User: My target is a DUF3455 domain-containing protein from a Verrucomicrobiota bacterium, possibly just one domain of it: MQAHRTWSLGLVLILLAVQQQSALPEDFPGMAVPENSAIVLAVAADGVQIYESKPNPSGGMQWSLKAPEAELKSASGDVLGRHTAGPSWILNDGSAIVGSLPPLKNVAAPGSISWLLLAVKAKSGSGTLDKVDYVMRVATDGGLAPADLPTAEGETVKVKYHAIYIFLRKF

My starting design is an 82-residue minibinder: SEEEIERLTREIEEEMEEALRIIEELEDPDDPKANIKIPKLILKILAKAIKIGASQKEKFEILDKIMKALKAAEKRRKRRQQ

Co-folded model of the target and the binder:
Amino acid sequence: MQAHRTWSLGLVLILLAVQQQSALPEDFPGMAVPENSAIVLAVAADGVQIYESKPNPSGGMQWSLKAPEAELKSASGDVLGRHTAGPSWILNDGSAIVGSLPPLKNVAAPGSISWLLLAVKAKSGSGTLDKVDYVMRVATDGGLAPADLPTAEGETVKVKYHAIYIFLRKF
Amino acid sequence: SEEEIERLTREIEEEMEEALRIIEELEDPDDPKANIKIPKLILKILAKAIKIGASQKEKFEILDKIMKALKAAEKRRKRRQQ
């Protein structure tokens, strides 16, 4: 058993805190799956979060999220569509949806942008997304605003991120 | 630790098997219990995969296996309705 550690109490507490913060809870208590919903589609997203510098009300400048720009991909890497401002998801089959803000759920993920549950507020075109009522953003990596604050208004920065989007229908 | 990684890997495998079994037995696509359990299992699996350091490709491959099973179950049901 590798639990035989002779480390100080402080070291044990640090390790326990890191383990608690390094992974989401098993039942994901901050992000409930909507009742009476079923999975329609899941895609990988590779792209950027685009930040724009804006005045901070408390003084100086801050990074403010402007828009995502990402490719939506199958497990084999085929590009199925794109994700952009709105927030919008647009598939190559011609269907598109716009998510409602603020998110229904927002769960912090250490070291990355949070996991989200959004309701769909608008639909267009025809295809797979026609019946989608919710979008979950999960398994996020990267995408956080840079720690170094901008010094001039109107600067932009693109920060790489990865996520999985799960699209759900209400029944 | 190595023991934690092994335990979490076994738990992922068990949860995958549970999800696939639920999908195989799924007769009504709108069954409330199945539709609650499957996404919850997916979230549990993804959280554990993150904890063991799985790559983004590995995490999505796990999800893709579940999605393919759901699609296969839909096809079987449509053929029975013909």
């Amino acid at each position: 058993m590798q639990a035989h550690r002779t480390w100080s109490l402080g070291l044990v507490l640090i390790l326990l805190a890191v383990q608690q913060q390094s992974a989401l809870p098993e039942d994901f208590p901050g992000m409930a799956v909507p009742e009476n919903s079923a999975i329609v589609l899941a895609v990988a997203a590779d792209g950027v979060q685009i930040y724009e510098s804006k005045p901070n009300p408390s003084g100086g400048m801050q990074w403010s999220l402007k828009a995502p720009e990402a490719e939506l991909k199958s497990a084999s890497g085929d590009v199925l569509g794109r994700h952009t401002a709105g927030p919008s998801w647009i598939l190559n089959d011609g269907s598109a949806i716009v998510g409602s803000l603020p998110p229904l759920k927002n769960v912090a993920a250490p070291g990355s942008i949070s996991w989200l549950l959004l309701a769909v507020k608008a639909k267009s075109g025809s295809g797979t997304l026609d019946k989608v009522d919710y979008v979950m953003r999960v398994a996020t990596d990267g995408g956080l605003a840079p720690a170094d604050l901008p010094t001039a208004e109107g600067e932009t920065v693109k920060v790489k991120y990865h996520a999985i989007y799960i699209f759900l229908r209400k029944f | 630790s190595e023991e934690e990684i092994e335990r979490l890997t076994r738990e992922i495998e068990e949860e995958m098997e549970e999800a696939l079994r639920i999908i195989e037995e799924l007769e009504d696509p709108d069954d409330p219990k199945a539709n609650i359990k499957i996404p919850k299992l997916i979230l549990k699996i993804l959280a554990k995969a993150i904890k063991i350091g799985a790559s983004q490709k590995e995490k999505f491959e796990i999800l893709d296996k579940i999605m393919k099973a759901l699609k296969a179950a839909e096809k079987r049901r449509k053929r029975r309705q013909q």

Where does it sit?

Model: Its second and third helices lie across a largely hydrophobic patch of target strands, including I39, A42, V138 and I164, with the target's polar H162 and R169 alongside. Every structure and binding outcome here is computed, and none is measured.

User: Call the best design so far the reference. Would D30M with K44Y help or hurt the interaction?

Model: Hurt, by prediction, so the start remains the reference. The binder's loop residue D30 forms a salt bridge with target R169 and rests against F171. Methionine only leans on R169, without pairing charges. On helix 2, K44 grazes target E26, while tyrosine finds no stable partner, and the binder shifts. The lost salt bridge is a plausible cause, though this step doesn't isolate it.

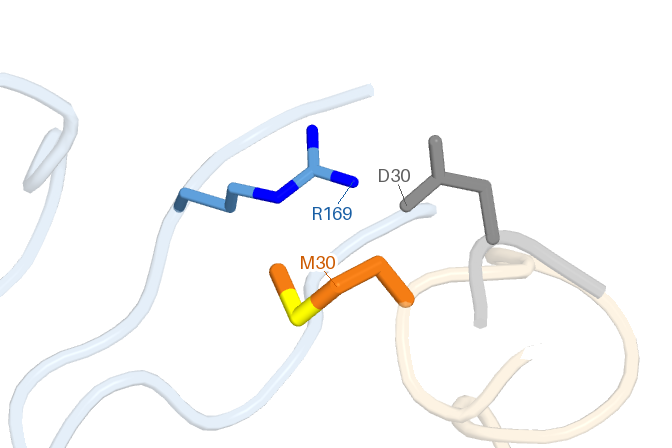
D30M near target R169, with the old binder overlaid on the new pose, the old side chain gray, the new one orange and target residues blue. These views use one predicted model apiece and draw its polar contacts as dashes; only those that persist from model to model count as bonds in the text.

User: Does Q56V make the binder stickier?

Model: No, it is predicted to be less sticky and is dropped. Q56, on helix 3, hydrogen-bonds to target H162. Valine touches target H162 and D141, but its side chain cannot hydrogen-bond. A new salt bridge from binder K59 to D141 apparently doesn't compensate.

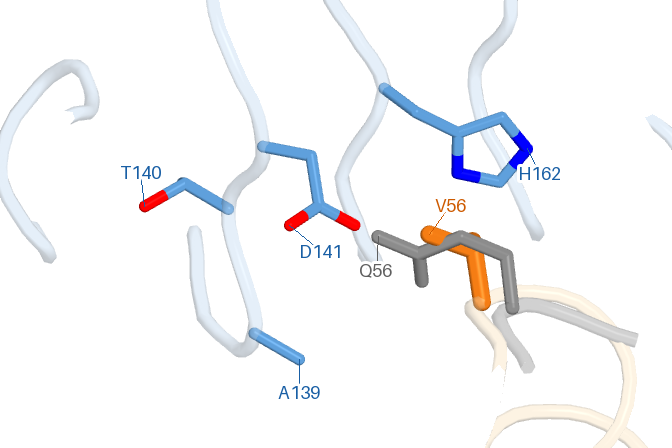
Q56V beside target D141 and H162.

User: What is the expected outcome of P29E with I52L?

Model: Probably improved binding, and the pair enters the reference. In the binder's loop, P29 only brushes target R169, whereas E29 makes a backbone hydrogen bond to it. On helix 2, position 52 gains a light touch on target I14, and binder I36 meets target V33. Either substitution could be responsible.

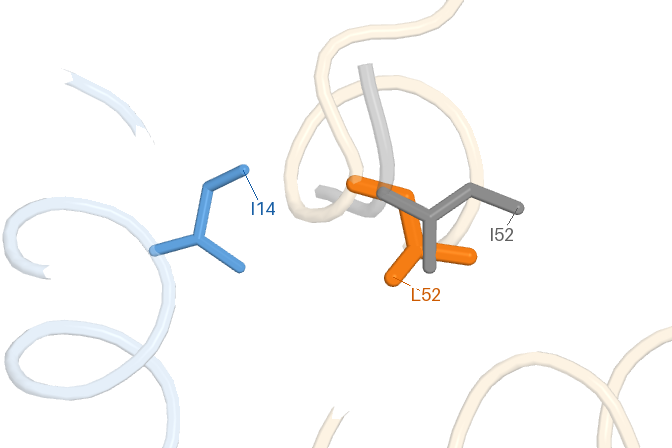
I52L near target I14.

User: How should K51L with D64W rank against the reference?

Model: Far below it in predicted binding, so neither stays. On helix 2, K51 has no stable partner, while leucine meets target L24 and E26 and makes a backbone hydrogen bond to Q21. On helix 3, tryptophan keeps aspartate's contact with target A75 and bonds to its backbone. But the binder moves, and its F60 loses target A42 and V43, which may outweigh those gains.

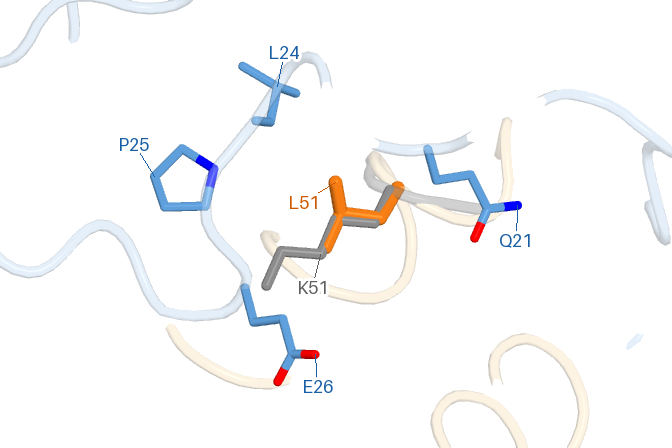
K51L near target Q21, L24 and E26, with the old binder overlaid on the new pose.

User: If we introduce L43K, should we expect improvement?

Model: No, expect a steep decline, so leucine stays. L43, on helix 2, nestles against target M31 and V138. With lysine, the binder cannot be placed reliably. A positive charge may be poorly tolerated among these hydrophobic residues.

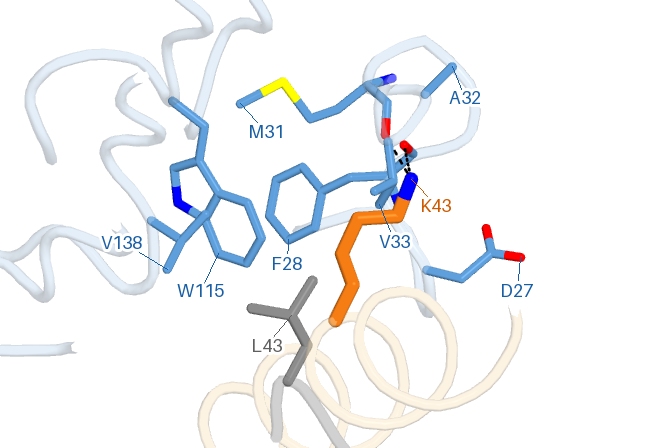
L43K among target F28, M31, V33 and V138.

User: Would D31M with L52Y help or hurt?

Model: Hurt badly, the prediction says, and both are discarded. Loop residue 31 loses its faint touch on target F171. Tyrosine lies against target I14 and A17, where leucine only skims I14, but the binder shifts and loses contacts with target M31, V33 and L41. The larger ring may displace it, though D31M could also contribute.

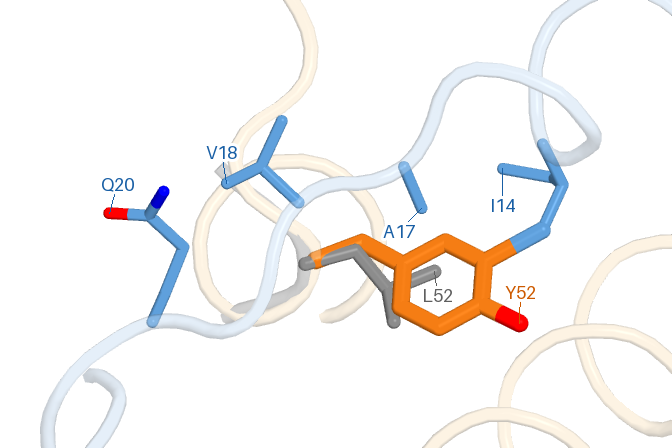
L52Y near target I14 and A17, with the old binder overlaid on the new pose.

User: Does I5F make the binder stickier?

Model: Yes, stickier as modelled, and this becomes the reference. I5, on helix 1, has no consistent target contact. Phenylalanine reaches L15 on a target helix as the pose adjusts, so its longer hydrophobic side chain probably extends the interface.

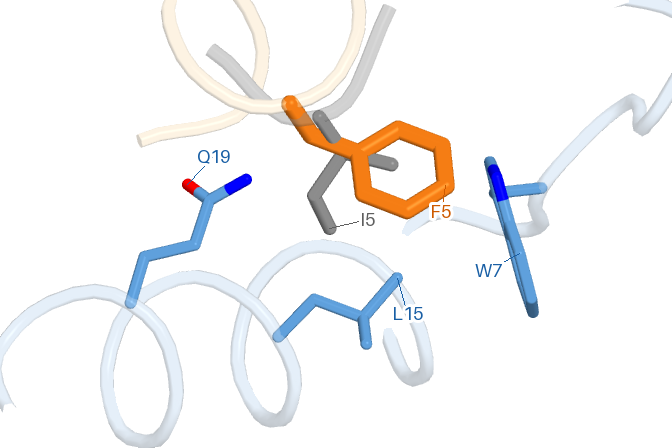
I5F near target W7, L15 and Q19, with the old binder overlaid on the new pose.

User: What outcome is expected for E11K?

Model: Probably unchanged binding, so the reference stands. E11, on helix 1, sits near the likewise negative target E26. Lysine removes that mismatch but only grazes E26, while binder K48 gains a hydrogen bond to E26's backbone. Perhaps water already screens the repulsion.

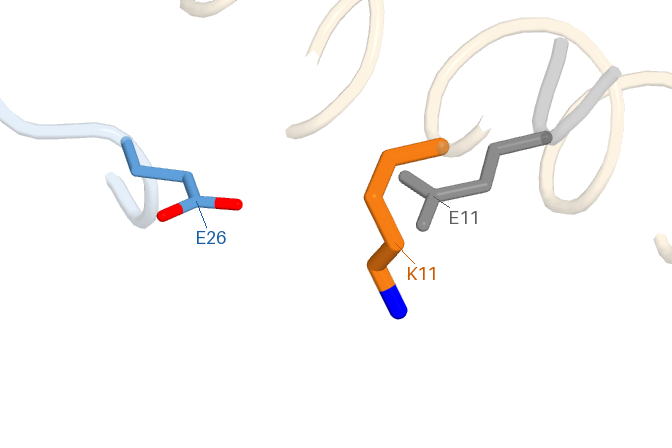
E11K near target E26.

User: Where should L46A rank?

Model: Far below the reference in predicted binding, so it is rejected. L46, on helix 2, presses against target I164, whereas alanine just skims target A139. Shortening the side chain likely leaves a gap in the hydrophobic packing that new polar contacts from binder E29 and K59 cannot offset.

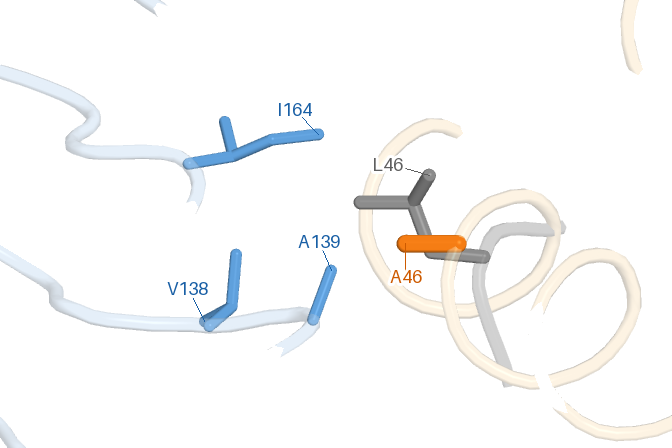
L46A beside target V138, A139 and I164.

User: Should we expect improvement from E29I with E58M?

Model: No, expect no meaningful change, and neither is kept. In this reference E29 only brushes target A38 and R169, and isoleucine still brushes R169. On helix 3, position 58 goes from no stable contact to resting on target I14, without evident benefit to the pair.

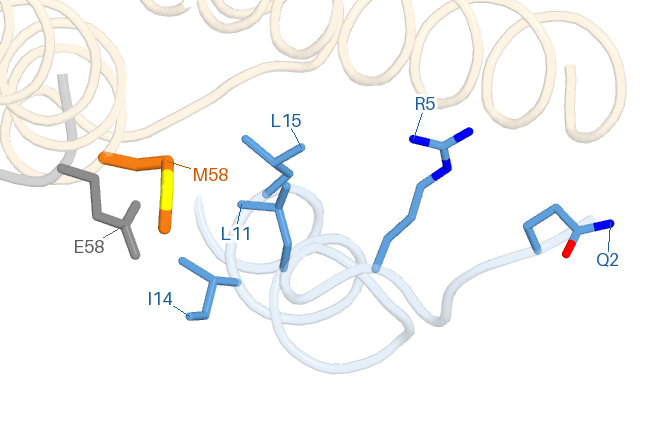
E58M near target L11, I14 and L15.

User: Would S1T with Q56H help or hurt?

Model: Neither, really, by prediction, so the reference holds. The binder's first residue has no lasting target contact either way. Q56 now hydrogen-bonds to target D141 and lies against H162. Histidine gives up that bond but meets target H162 and A163, perhaps an even trade.

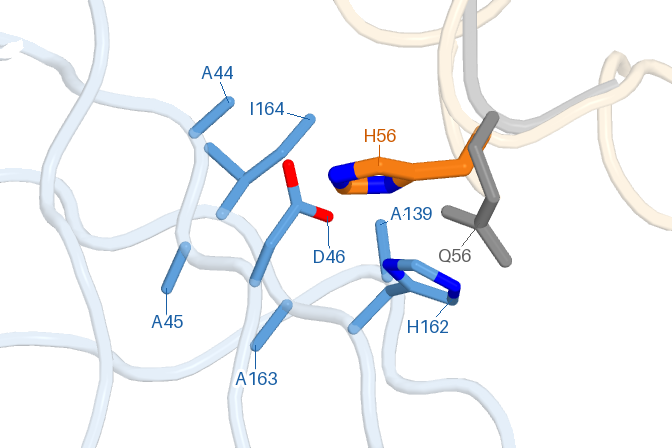
Q56H beside target H162 and A163.

User: Does Q56V make the current reference stickier?

Model: No, it is predicted to be much less sticky, and Q56 stays. Valine touches target D141 and H162 without glutamine's hydrogen bond, and the binder shifts. Since histidine also loses that bond yet is tolerated, valine's short, nonpolar, branched shape may be the problem.

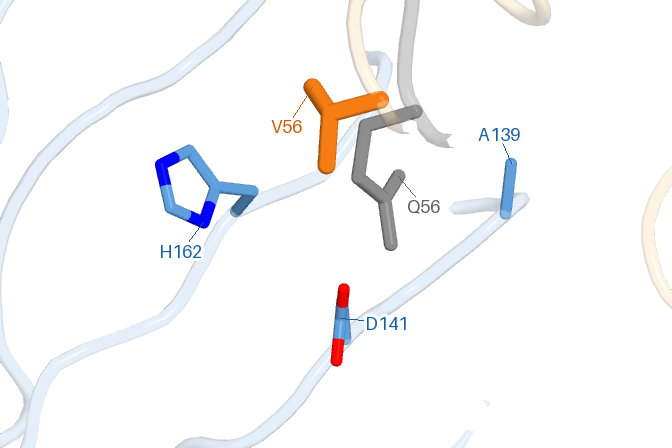
Q56V near target A139, D141 and H162.

User: What is the expected outcome of L46R?

Model: Probably greatly diminished binding, so it is dropped. Leucine sits against target I164, while the arginine variant has no trustworthy placement. Together with alanine's result, this suggests the position needs both bulk and hydrophobicity.

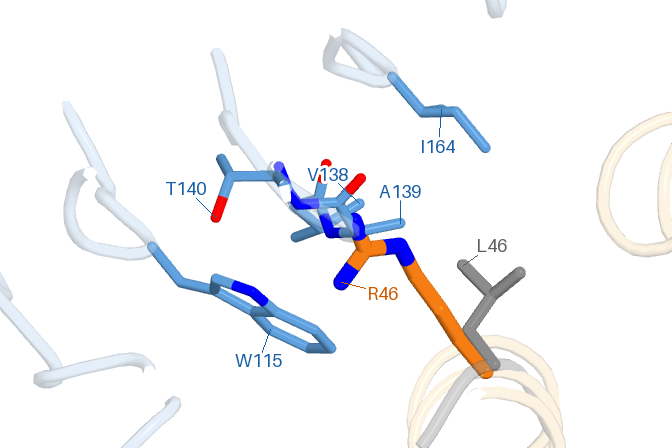
L46R near target W115, V138 and I164, with the variant overlaid on the earlier pose.

User: How should P39L rank?

Model: Above the reference in predicted binding, and it takes over. On helix 2, leucine keeps proline's contacts with target V33 and I39 and adds L168. It probably fills this hydrophobic patch better, and it generally suits helices. Nearby, binder E29 gains a salt bridge with target R169, binder N35 meets target S37, and binder I36 moves from target V33 to E35.

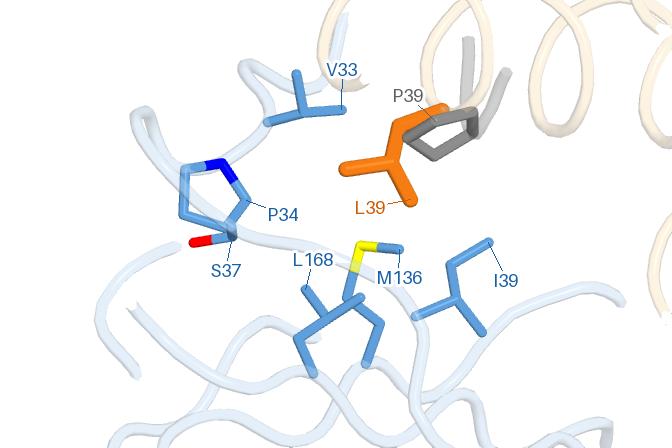
P39L among target V33, I39 and L168.

User: If we introduce N35M, should the binder improve?

Model: No, expect a decline, so asparagine remains. N35, on helix 2, touches target S37 and A38, and methionine exchanges S37 for F171. Farther away, binder F5 loses target L15 and binder K51 loses target L24. The local swap alone doesn't clearly explain the decline.

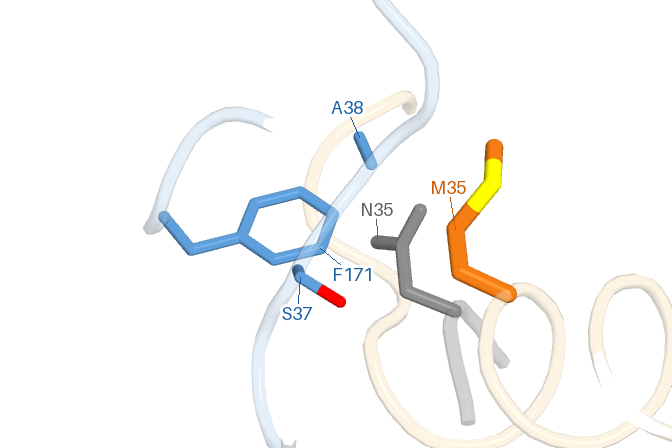
N35M beside target S37, A38 and F171.

User: Would E29M with L43E help or hurt?

Model: Neither, as predicted, and the reference is retained. M29 gives up the salt bridge to target R169. L43 now contacts target M136 and V138; glutamate keeps M136, meets G30 and M31, and hydrogen-bonds to M31's backbone. That bond may help accommodate its charge, in contrast to lysine's, though the substitutions could mask each other.

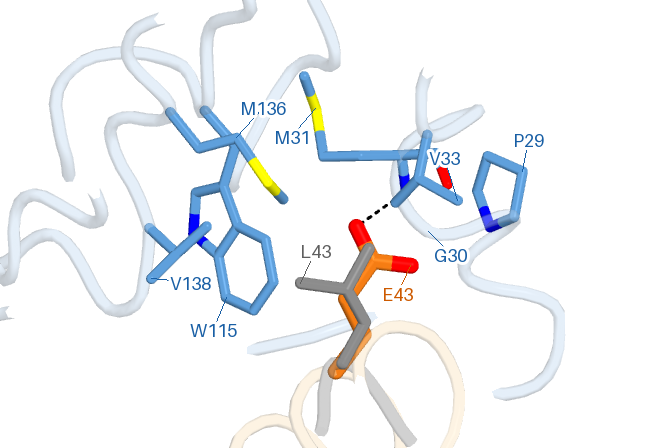
L43E near target G30, M31 and M136.

User: Does D30Y make the binder stickier?

Model: No, it is modelled as less sticky and is set aside. Tyrosine keeps aspartate's contact with target F171 but loses the R169 salt bridge, while binder F5 and K51 lose packing elsewhere. This echoes the step containing D30M and suggests that the negative charge matters.

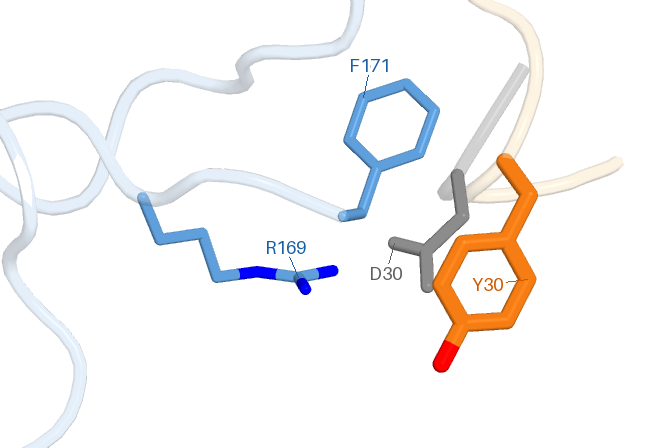
D30Y beside target R169 and F171.

User: Which design comes out best?

Model: The one carrying I5F, P29E, P39L and I52L, predicted to bind far better than the start, with a confidently modelled interface: SEEEFERLTREIEEEMEEALRIIEELEDEDDPKANIKILKLILKILAKAIKLGASQKEKFEILDKIMKALKAAEKRRKRRQQ

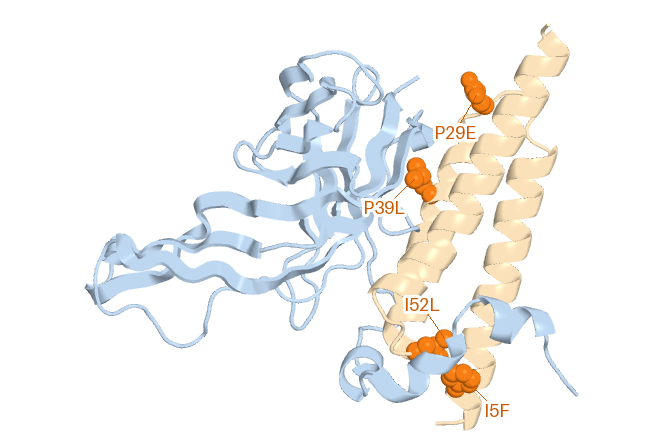
The final complex, with the target pale blue, the binder pale orange and side chains that differ from the start as orange spheres.

User: What does this target want from a binder?

Model: The predictions favor substantial hydrophobic side chains over the target's strands: binder L39 against target V33, I39 and L168, and binder L46 against target I164. Binder L43, I50, F60, L63 and M67 extend that face, though only L43 among them is varied here. An aromatic ring at binder position 5 adds reach to target L15.

Around that face, they favor polar binder residues: aspartate at 30 to pair with target R169, asparagine at 35, and glutamine or possibly histidine at 56 beside target H162. They disfavor shrinking L46, positive charges at 43 or 46, valine at 56, methionine at 35, and bulky additions that gain local contacts while established packing slips away.